The target is a Nudix hydrolase domain-containing protein from Actinomycetes. Its site combines a helical face (Ala63, Val64, Ala67, Arg68, Leu71, Glu72) with strand residues (Val77 to Val80, Val112, Ser113), bordered by loops that carry Asp57, Glu60, Asp75 and Arg117.

Target sequence: MPIPPYVAALRSHVGHDLLWLPGVTAVVRRARGPATEVLLVRRVDDGTWTPVTGIVDPGEEPAVAAAREALEEADVVIRVDRLARVGVTDEVAYPNGDRSVYLDLTFACTWVSGEGRVADDESTDVRWCTRDELEDLRPTLAAHMRARIEAALSGESAARFVTG

The binder was a nanobody, which started from this sequence: QVQLQESGGGLVQAGGSLRLSCVASGRLSPNDIMVWFRQAPGKERKFVAAILRSATLYAESVKGRFTISRDNAKNTVHLQMNSLKPEDTAVYYCHSLDVGGEDTYWGKGTQVTVSS

Computed backbone of the complex, before any changes:
Amino acid sequence: MPIPPYVAALRSHVGHDLLWLPGVTAVVRRARGPATEVLLVRRVDDGTWTPVTGIVDPGEEPAVAAAREALEEADVVIRVDRLARVGVTDEVAYPNGDRSVYLDLTFACTWVSGEGRVADDESTDVRWCTRDELEDLRPTLAAHMRARIEAALSGESAARFVTG
Amino acid sequence: QVQLQESGGGLVQAGGSLRLSCVASGRLSPNDIMVWFRQAPGKERKFVAAILRSATLYAESVKGRFTISRDNAKNTVHLQMNSLKPEDTAVYYCHSLDVGGEDTYWGKGTQVTVSS
Repeated sequence: MPIPPYVAALRSHVGHDLLWLPGVTAVVRRARGPATEVLLVRRVDDGTWTPVTGIVDPGEEPAVAAAREALEEADVVIRVDRLARVGVTDEVAYPNGDRSVYLDLTFACTWVSGEGRVADDESTDVRWCTRDELEDLRPTLAAHMRARIEAALSGESAARFVTG
Repeated sequence: QVQLQESGGGLVQAGGSLRLSCVASGRLSPNDIMVWFRQAPGKERKFVAAILRSATLYAESVKGRFTISRDNAKNTVHLQMNSLKPEDTAVYYCHSLDVGGEDTYWGKGTQVTVSS
């Protein structure tokens, strides 16, 4: 995913200083028989697995951003069902020196169509994983990403609020 | 409360082109997902193309031949179909999806028949 134009504009004024940005996570779920599968993408930069994630553009509703990112990053059409988790990230430091902290809004989402495949240059693989398969990915699926997935799979109607 | 009406279908020879239109009776938000599906006789509906804002997605079987576009001022979505093949013969349906999932609408379909 290229740097969004708004972020690039901010960087032209503040350089590598820490930015506070709104982000979304789309935990895309589909039924496979009695099991539920979750869509993961593998990042090119560090080889880790994550759900679909992205930055909310100015004026964009967060649920719309989740759907847009799923389409752009993984070639899937989704419906956004509920807000599952609200939290913030640790500081993310990028190879070019940029630093950001994200407000993360995690949505539980339902797959509508599309096979799910690498759709941009930021990912090397796309995979549908069951809960058991997610456990097998532990070394490359970070704890904070697992927390987002678990919130979306929980069956809870209320969003989880991260407090520490 | 949105009604979708497809038009532009018809009979065309292989290698030819058709342009489908889908007009909405209510206002289409640029934030609605607009999708074309098709259904060949005796088969299930299959995804063809989708557009959300400027982001587009195509089924592999139509990539490079079909182009989806939208004109929000006219509440219209188009599907430009080039290099048509007999395998493209189907009823083509326009579908709108609110991202939040509560309001989804289908058109009645338009027949496309590609003769060999």

All structures and binding effects described here were computed, and none was measured experimentally. Residues are numbered sequentially along each chain, without an antibody numbering scheme.

In the starting model, the binder's CDR1 placed Asn31 against target Val64 and Ile33 against Val77. In CDR2, Leu52 lay on the target's Ala67, Arg68 and Leu71, while Ala55 and Leu57 also met Leu71. In CDR3, Leu97 rested on target Val112, and Val99 sat against Ala63, Ala67 and Val80, with a backbone hydrogen bond to Val80. Each variant was made from the current lead, initially this design, and compared with it.

S54R and L97M together raised predicted affinity. The binder's Ser54 had no steady contact, whereas Arg54 formed salt bridges with target Asp57 and Glu72 and lay against Arg68, despite their like charges. Met97 gave up the leucine's contact with target Val112 and only grazed Val77 and Ile78. Nearby, binder Arg53 gained a salt bridge to target Glu60. Pairing with these acidic residues may have helped, but neither change was tested alone. Both were carried forward in the new lead.

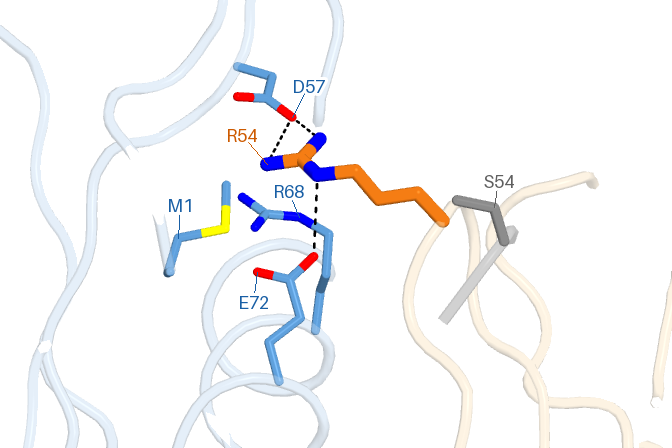
S54R beside target Asp57, Arg68 and Glu72, with the old side chain in gray, the new one in orange and target residues in blue. Only one of the repeated predictions is pictured each time, with dashes for its possible hydrogen bonds; only those that persist from model to model count as bonds in the text.

I33T left predicted affinity about level. The binder's Ile33 had rested on target Val77, which the smaller, more polar threonine hardly reached. Binder Val99 regained a contact with target Val80 that the lead had lost, possibly offsetting this. The lead kept Ile33.

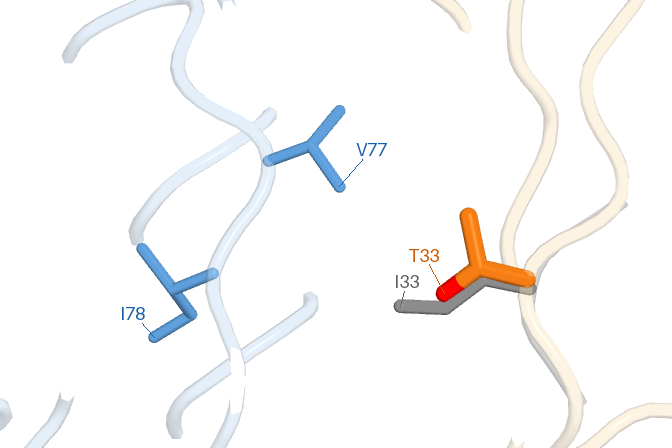
I33T with target Val77 and Ile78.

D98T was predicted to improve binding. Neither aspartate nor threonine at this CDR3 position touched the target steadily, so the contacts did not explain the gain. Removing a negative charge or altering the loop's preferred shape could have contributed. This variant became the current lead.

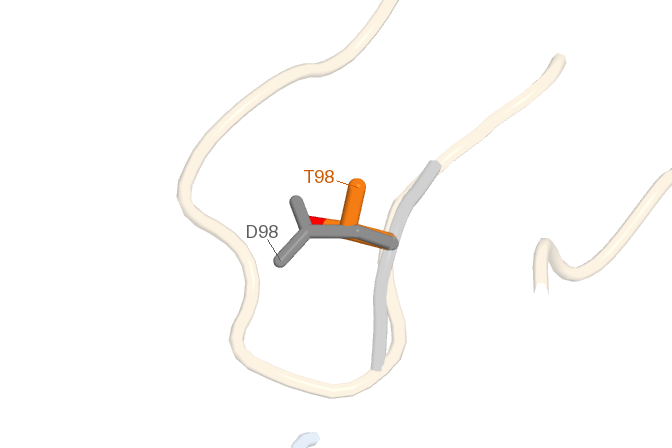
D98T, with no target residue close enough to be drawn.

T56L made no appreciable difference to predicted binding. This CDR2 position had no steady target contact with either residue, so the added hydrophobic surface apparently found nothing to cover. Thr56 stayed.

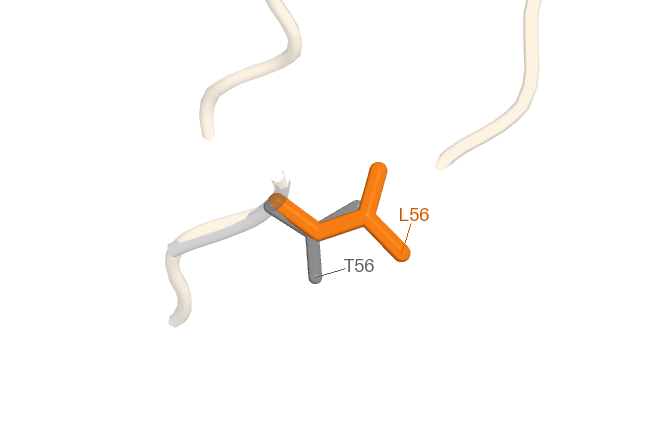
T56L, with no target residue near enough to appear.

With R54G, predicted affinity held roughly steady. Glycine lost the arginine's salt bridges to target Asp57 and Glu72, but also ended its close approach to the positive Arg68, and binder Val99 picked up target Val80. Attraction and repulsion may have nearly cancelled at position 54, which cautions against crediting its salt bridges with the earlier gain. The lead retained Arg54.

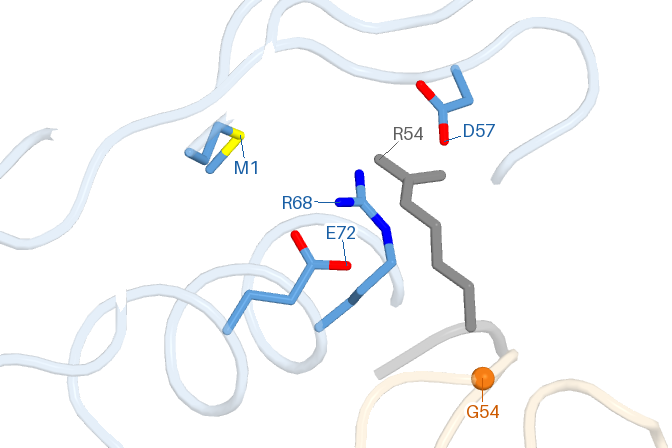
R54G near target Asp57, Arg68 and Glu72.

Predicted affinity fell when N31Y was combined with L52I. Tyr31 kept the asparagine's contact with target Val64 and added a hydrogen bond to the backbone of Gly59. Ile52, however, only brushed Val64, Ala67 and Arg68, where leucine had been well seated on Ala67, Arg68 and Leu71. Branching closer to the backbone may have fitted the helix less well, though the two effects could not be separated. Neither change was kept.

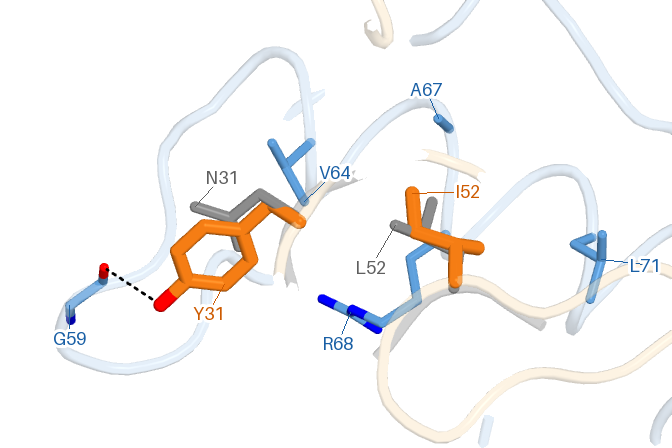
N31Y and L52I with target Gly59, Val64, Ala67, Arg68 and Leu71.

The pair A55I and G101D was predicted to impair binding severely. In the lead, the binder's Ala55 fitted against target Leu71 and Glu72, and Gly101 lightly touched Arg79. The variant could not be placed reliably on the target, so its contacts were unknown. Isoleucine may have crowded the helix, or aspartate may have disturbed CDR3, and the pair was dropped.

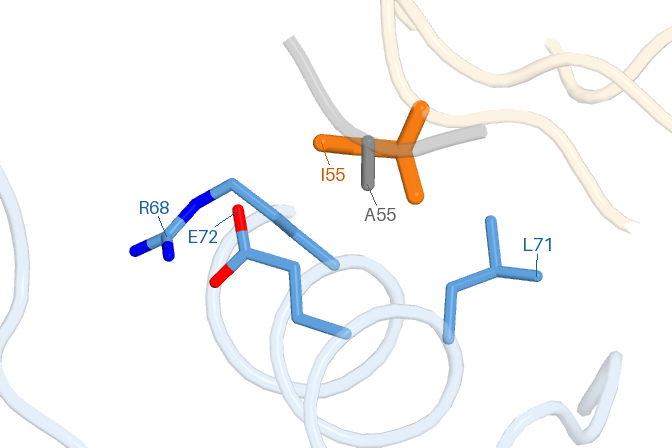
A55I beside target Arg68, Leu71 and Glu72.

R54K with G100Y sent predicted affinity sharply down, and no dependable model of the complex emerged. Lysine preserved the charge that had paired with target Asp57 and Glu72, while tyrosine put a large ring where glycine had skimmed Arg79 and Val80. Since position 54 had tolerated losing its side chain, the ring was a plausible cause, but the lysine could not be ruled out. The lead was unchanged.

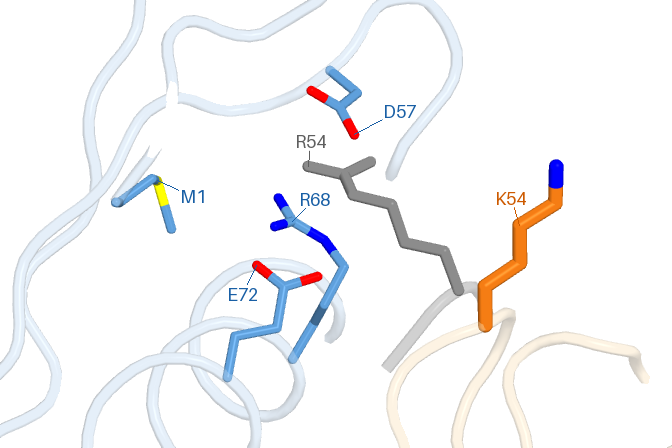
R54K with target Asp57, Arg68 and Glu72.

G100V had little effect on predicted affinity. Valine made only glancing contact with target Ala63 and Val80, much as glycine had with Arg79 and Val80. Among its binder neighbours, Met97 gained target Val112, and Val99 exchanged Val64 for Val80. Position 100 thus appeared to accept a modest side chain without profiting from it, and Gly100 remained.

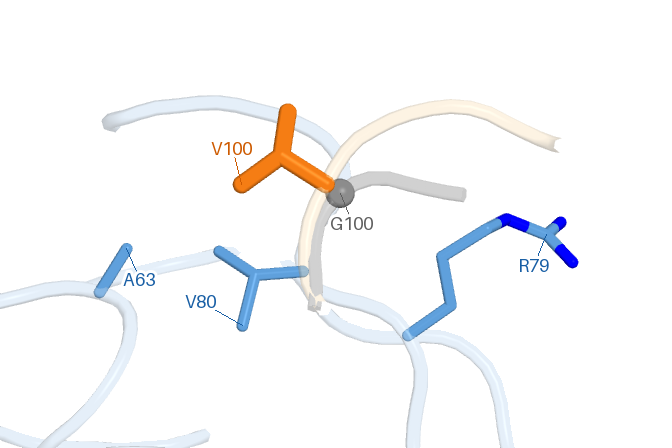
G100V next to target Ala63, Arg79 and Val80.

R54Y lowered predicted affinity. The change removed the charge that had paired with target Asp57 and Glu72, and the variant's position on the target was uncertain. Glycine had removed that charge without penalty, so the likelier problem was fitting a rigid aromatic ring among these charged residues. Tyrosine was not adopted.

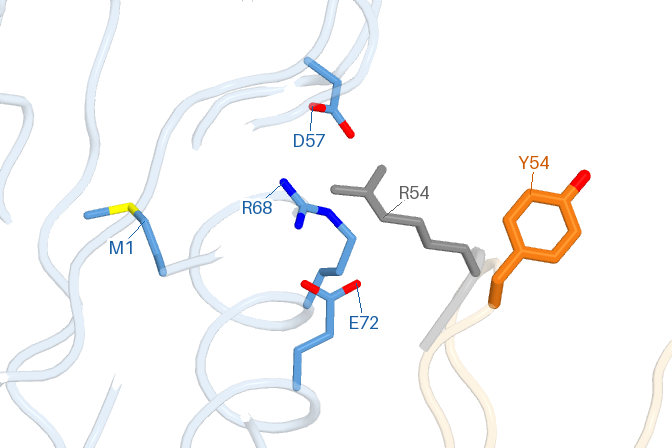
R54Y among target Asp57, Arg68 and Glu72.

G101Q was predicted to weaken binding. Like glycine, glutamine made only marginal contact with target Arg79. Elsewhere, binder Val99 gained target Val80 and binder Lys63 moved away from the like-charged Arg117, neither of which explained a loss. CDR3 may need the backbone freedom of glycine here, which would also fit the result for the pair containing G101D. Gly101 was retained.

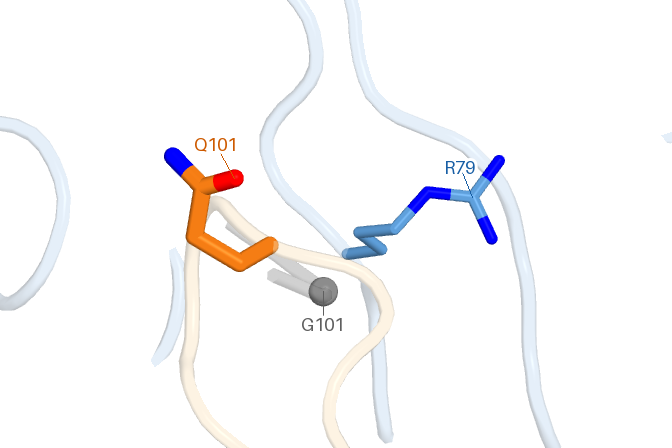
G101Q beside target Arg79.

Combining L52I with R53F reduced predicted affinity. Ile52 lay on target Val64 and Arg68 but lacked the leucine's hold on Ala67 and Leu71, and binder Ala55 also lost Leu71. Phe53 rested against target Glu60 and Arg68 but could not reproduce the arginine's salt bridge to Glu60. Either poorer coverage of the helix or the missing charge pair could have been responsible. Both changes were discarded.

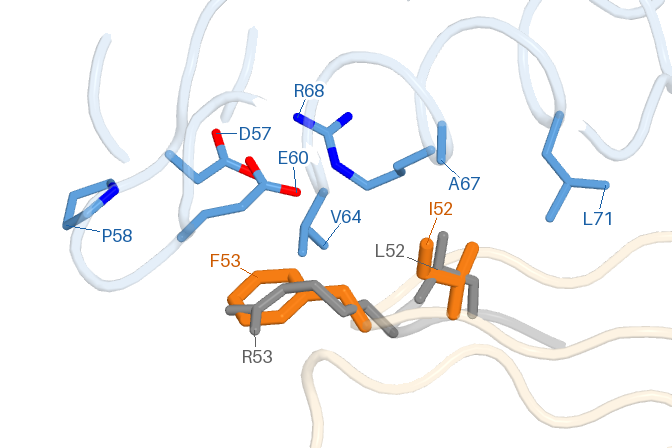
L52I and R53F with target Asp57, Pro58, Glu60, Val64, Ala67, Arg68 and Leu71.

V99G caused a large fall in predicted affinity and left no reliable binding arrangement. In the lead, the binder's Val99 covered target Ala63, Val64 and Ala67 while its backbone hydrogen-bonded to that of Val80. Glycine removed the hydrophobic side chain and probably loosened the backbone as well. This single change suggested that Val99 anchored CDR3 between helix and strand, and the lead kept it.

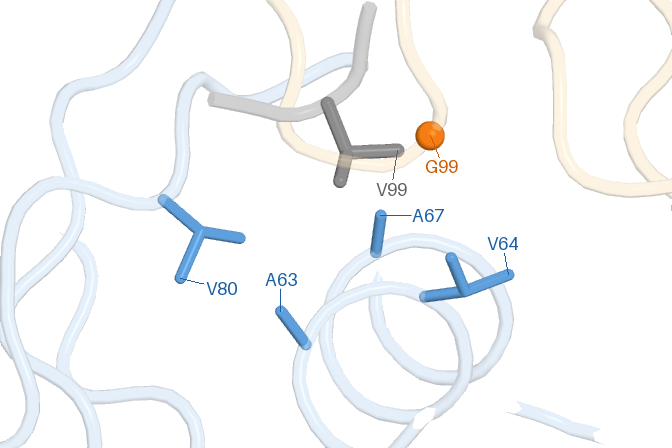
V99G with target Ala63, Val64, Ala67 and Val80.

A55P was predicted to impair binding. Proline met target Leu71 and Glu72 just as alanine had, but binder Leu52 lost Leu71, and binder Arg53 lost its contact and salt bridge with target Glu60. Proline's constrained backbone may have reshaped CDR2 at its neighbours' expense. Ala55 stayed in place.

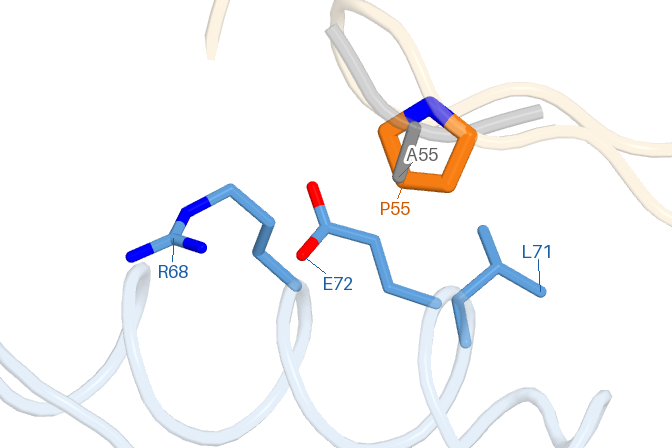
A55P against target Arg68, Leu71 and Glu72.

Predicted affinity dropped with I33Q and L52M. Gln33 traded the isoleucine's hydrophobic contact with target Val77 for a hydrogen bond to the backbone of Ile78. Met52 lay on Val64, Ala67 and Arg68 but missed Leu71, and binder Arg53 lost target Val64. Every replacement of Leu52 had accompanied a decline, hinting that leucine's shape suited the helix, although each came with a second change. This pair was not carried forward.

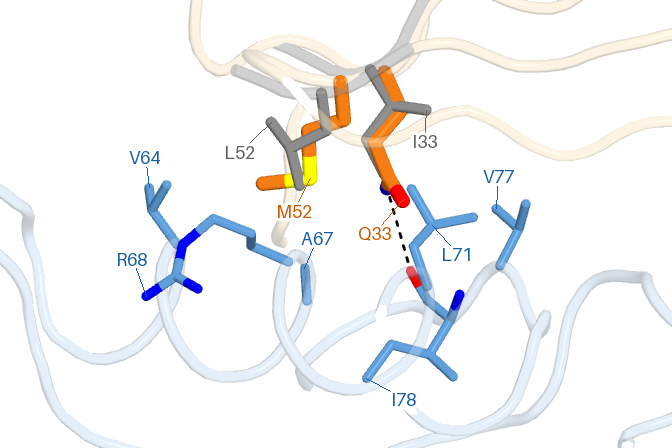
I33Q and L52M with target Val64, Ala67, Arg68, Leu71, Val77 and Ile78.

L57G raised predicted affinity greatly. The binder's Leu57 had pressed on target Leu71 and Asp75, which glycine scarcely touched. New contacts appeared elsewhere, with binder Val35 and Phe47 reaching target Val77 and binder Phe37 reaching Ser113. Binder Lys63 moved clear of the like-charged target Arg117, although binder Glu60 lost its salt bridge to that arginine and Leu52 lost target Leu71. The bulky Leu57 may have propped the surfaces apart, so that removing it let the framework settle onto the target's strands. This variant became the lead.

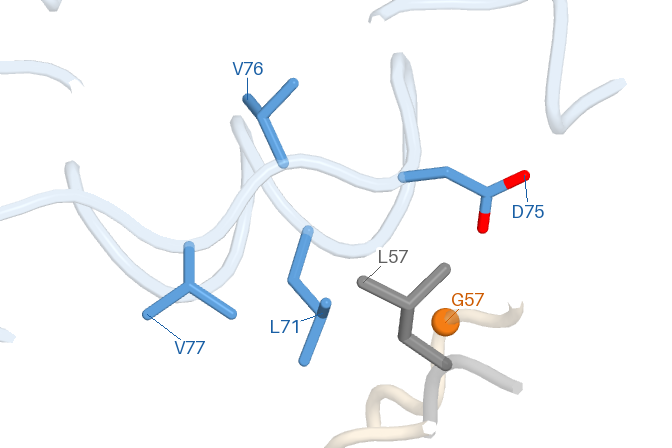
L57G beside target Leu71, Asp75, Val76 and Val77.

The best design overall carried S54R, L57G, L97M and D98T. It had a confidently modelled interface and was predicted to bind far better than the starting nanobody.

Final sequence: QVQLQESGGGLVQAGGSLRLSCVASGRLSPNDIMVWFRQAPGKERKFVAAILRRATGYAESVKGRFTISRDNAKNTVHLQMNSLKPEDTAVYYCHSMTVGGEDTYWGKGTQVTVSS

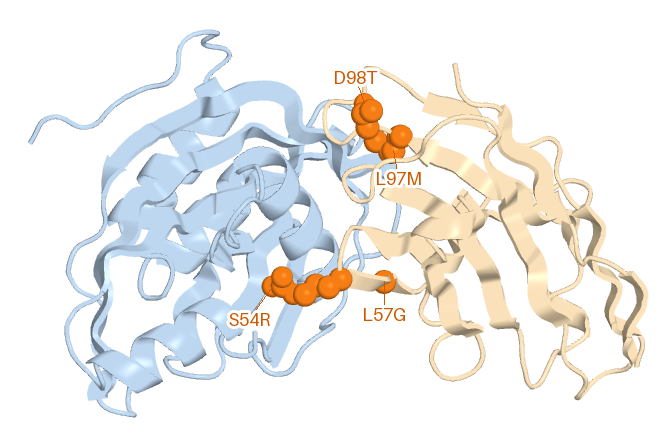
The whole final complex, with the target in pale blue, the binder in pale orange and side chains that differ from the start as orange spheres.

For this target, the predictions favor a compact hydrophobic anchor at binder position 99, where valine covered target Ala63, Val64, Ala67 and Val80 and hydrogen-bonded to the strand backbone. They also favor glycine at 57, which accompanied a broader interface: binder Ile33, Val35 and Phe47 on target Val77, Phe37 on Ser113, and Lys63 paired with Asp75. Alanine at 55, glycine at 101 and threonine rather than aspartate at 98 were preferred. With less certainty, the predictions support Leu52 on the helix and Arg53 opposite target Glu60. Position 54 accepted arginine or glycine, and the changes tried alone at 33, 56 and 100 were neutral. They argue against removing the side chain at 99, restoring leucine at 57, or placing tyrosine at 54, proline at 55 or glutamine at 101. Large side chains at 55 and 100 remain suspect, having been tried only alongside other changes.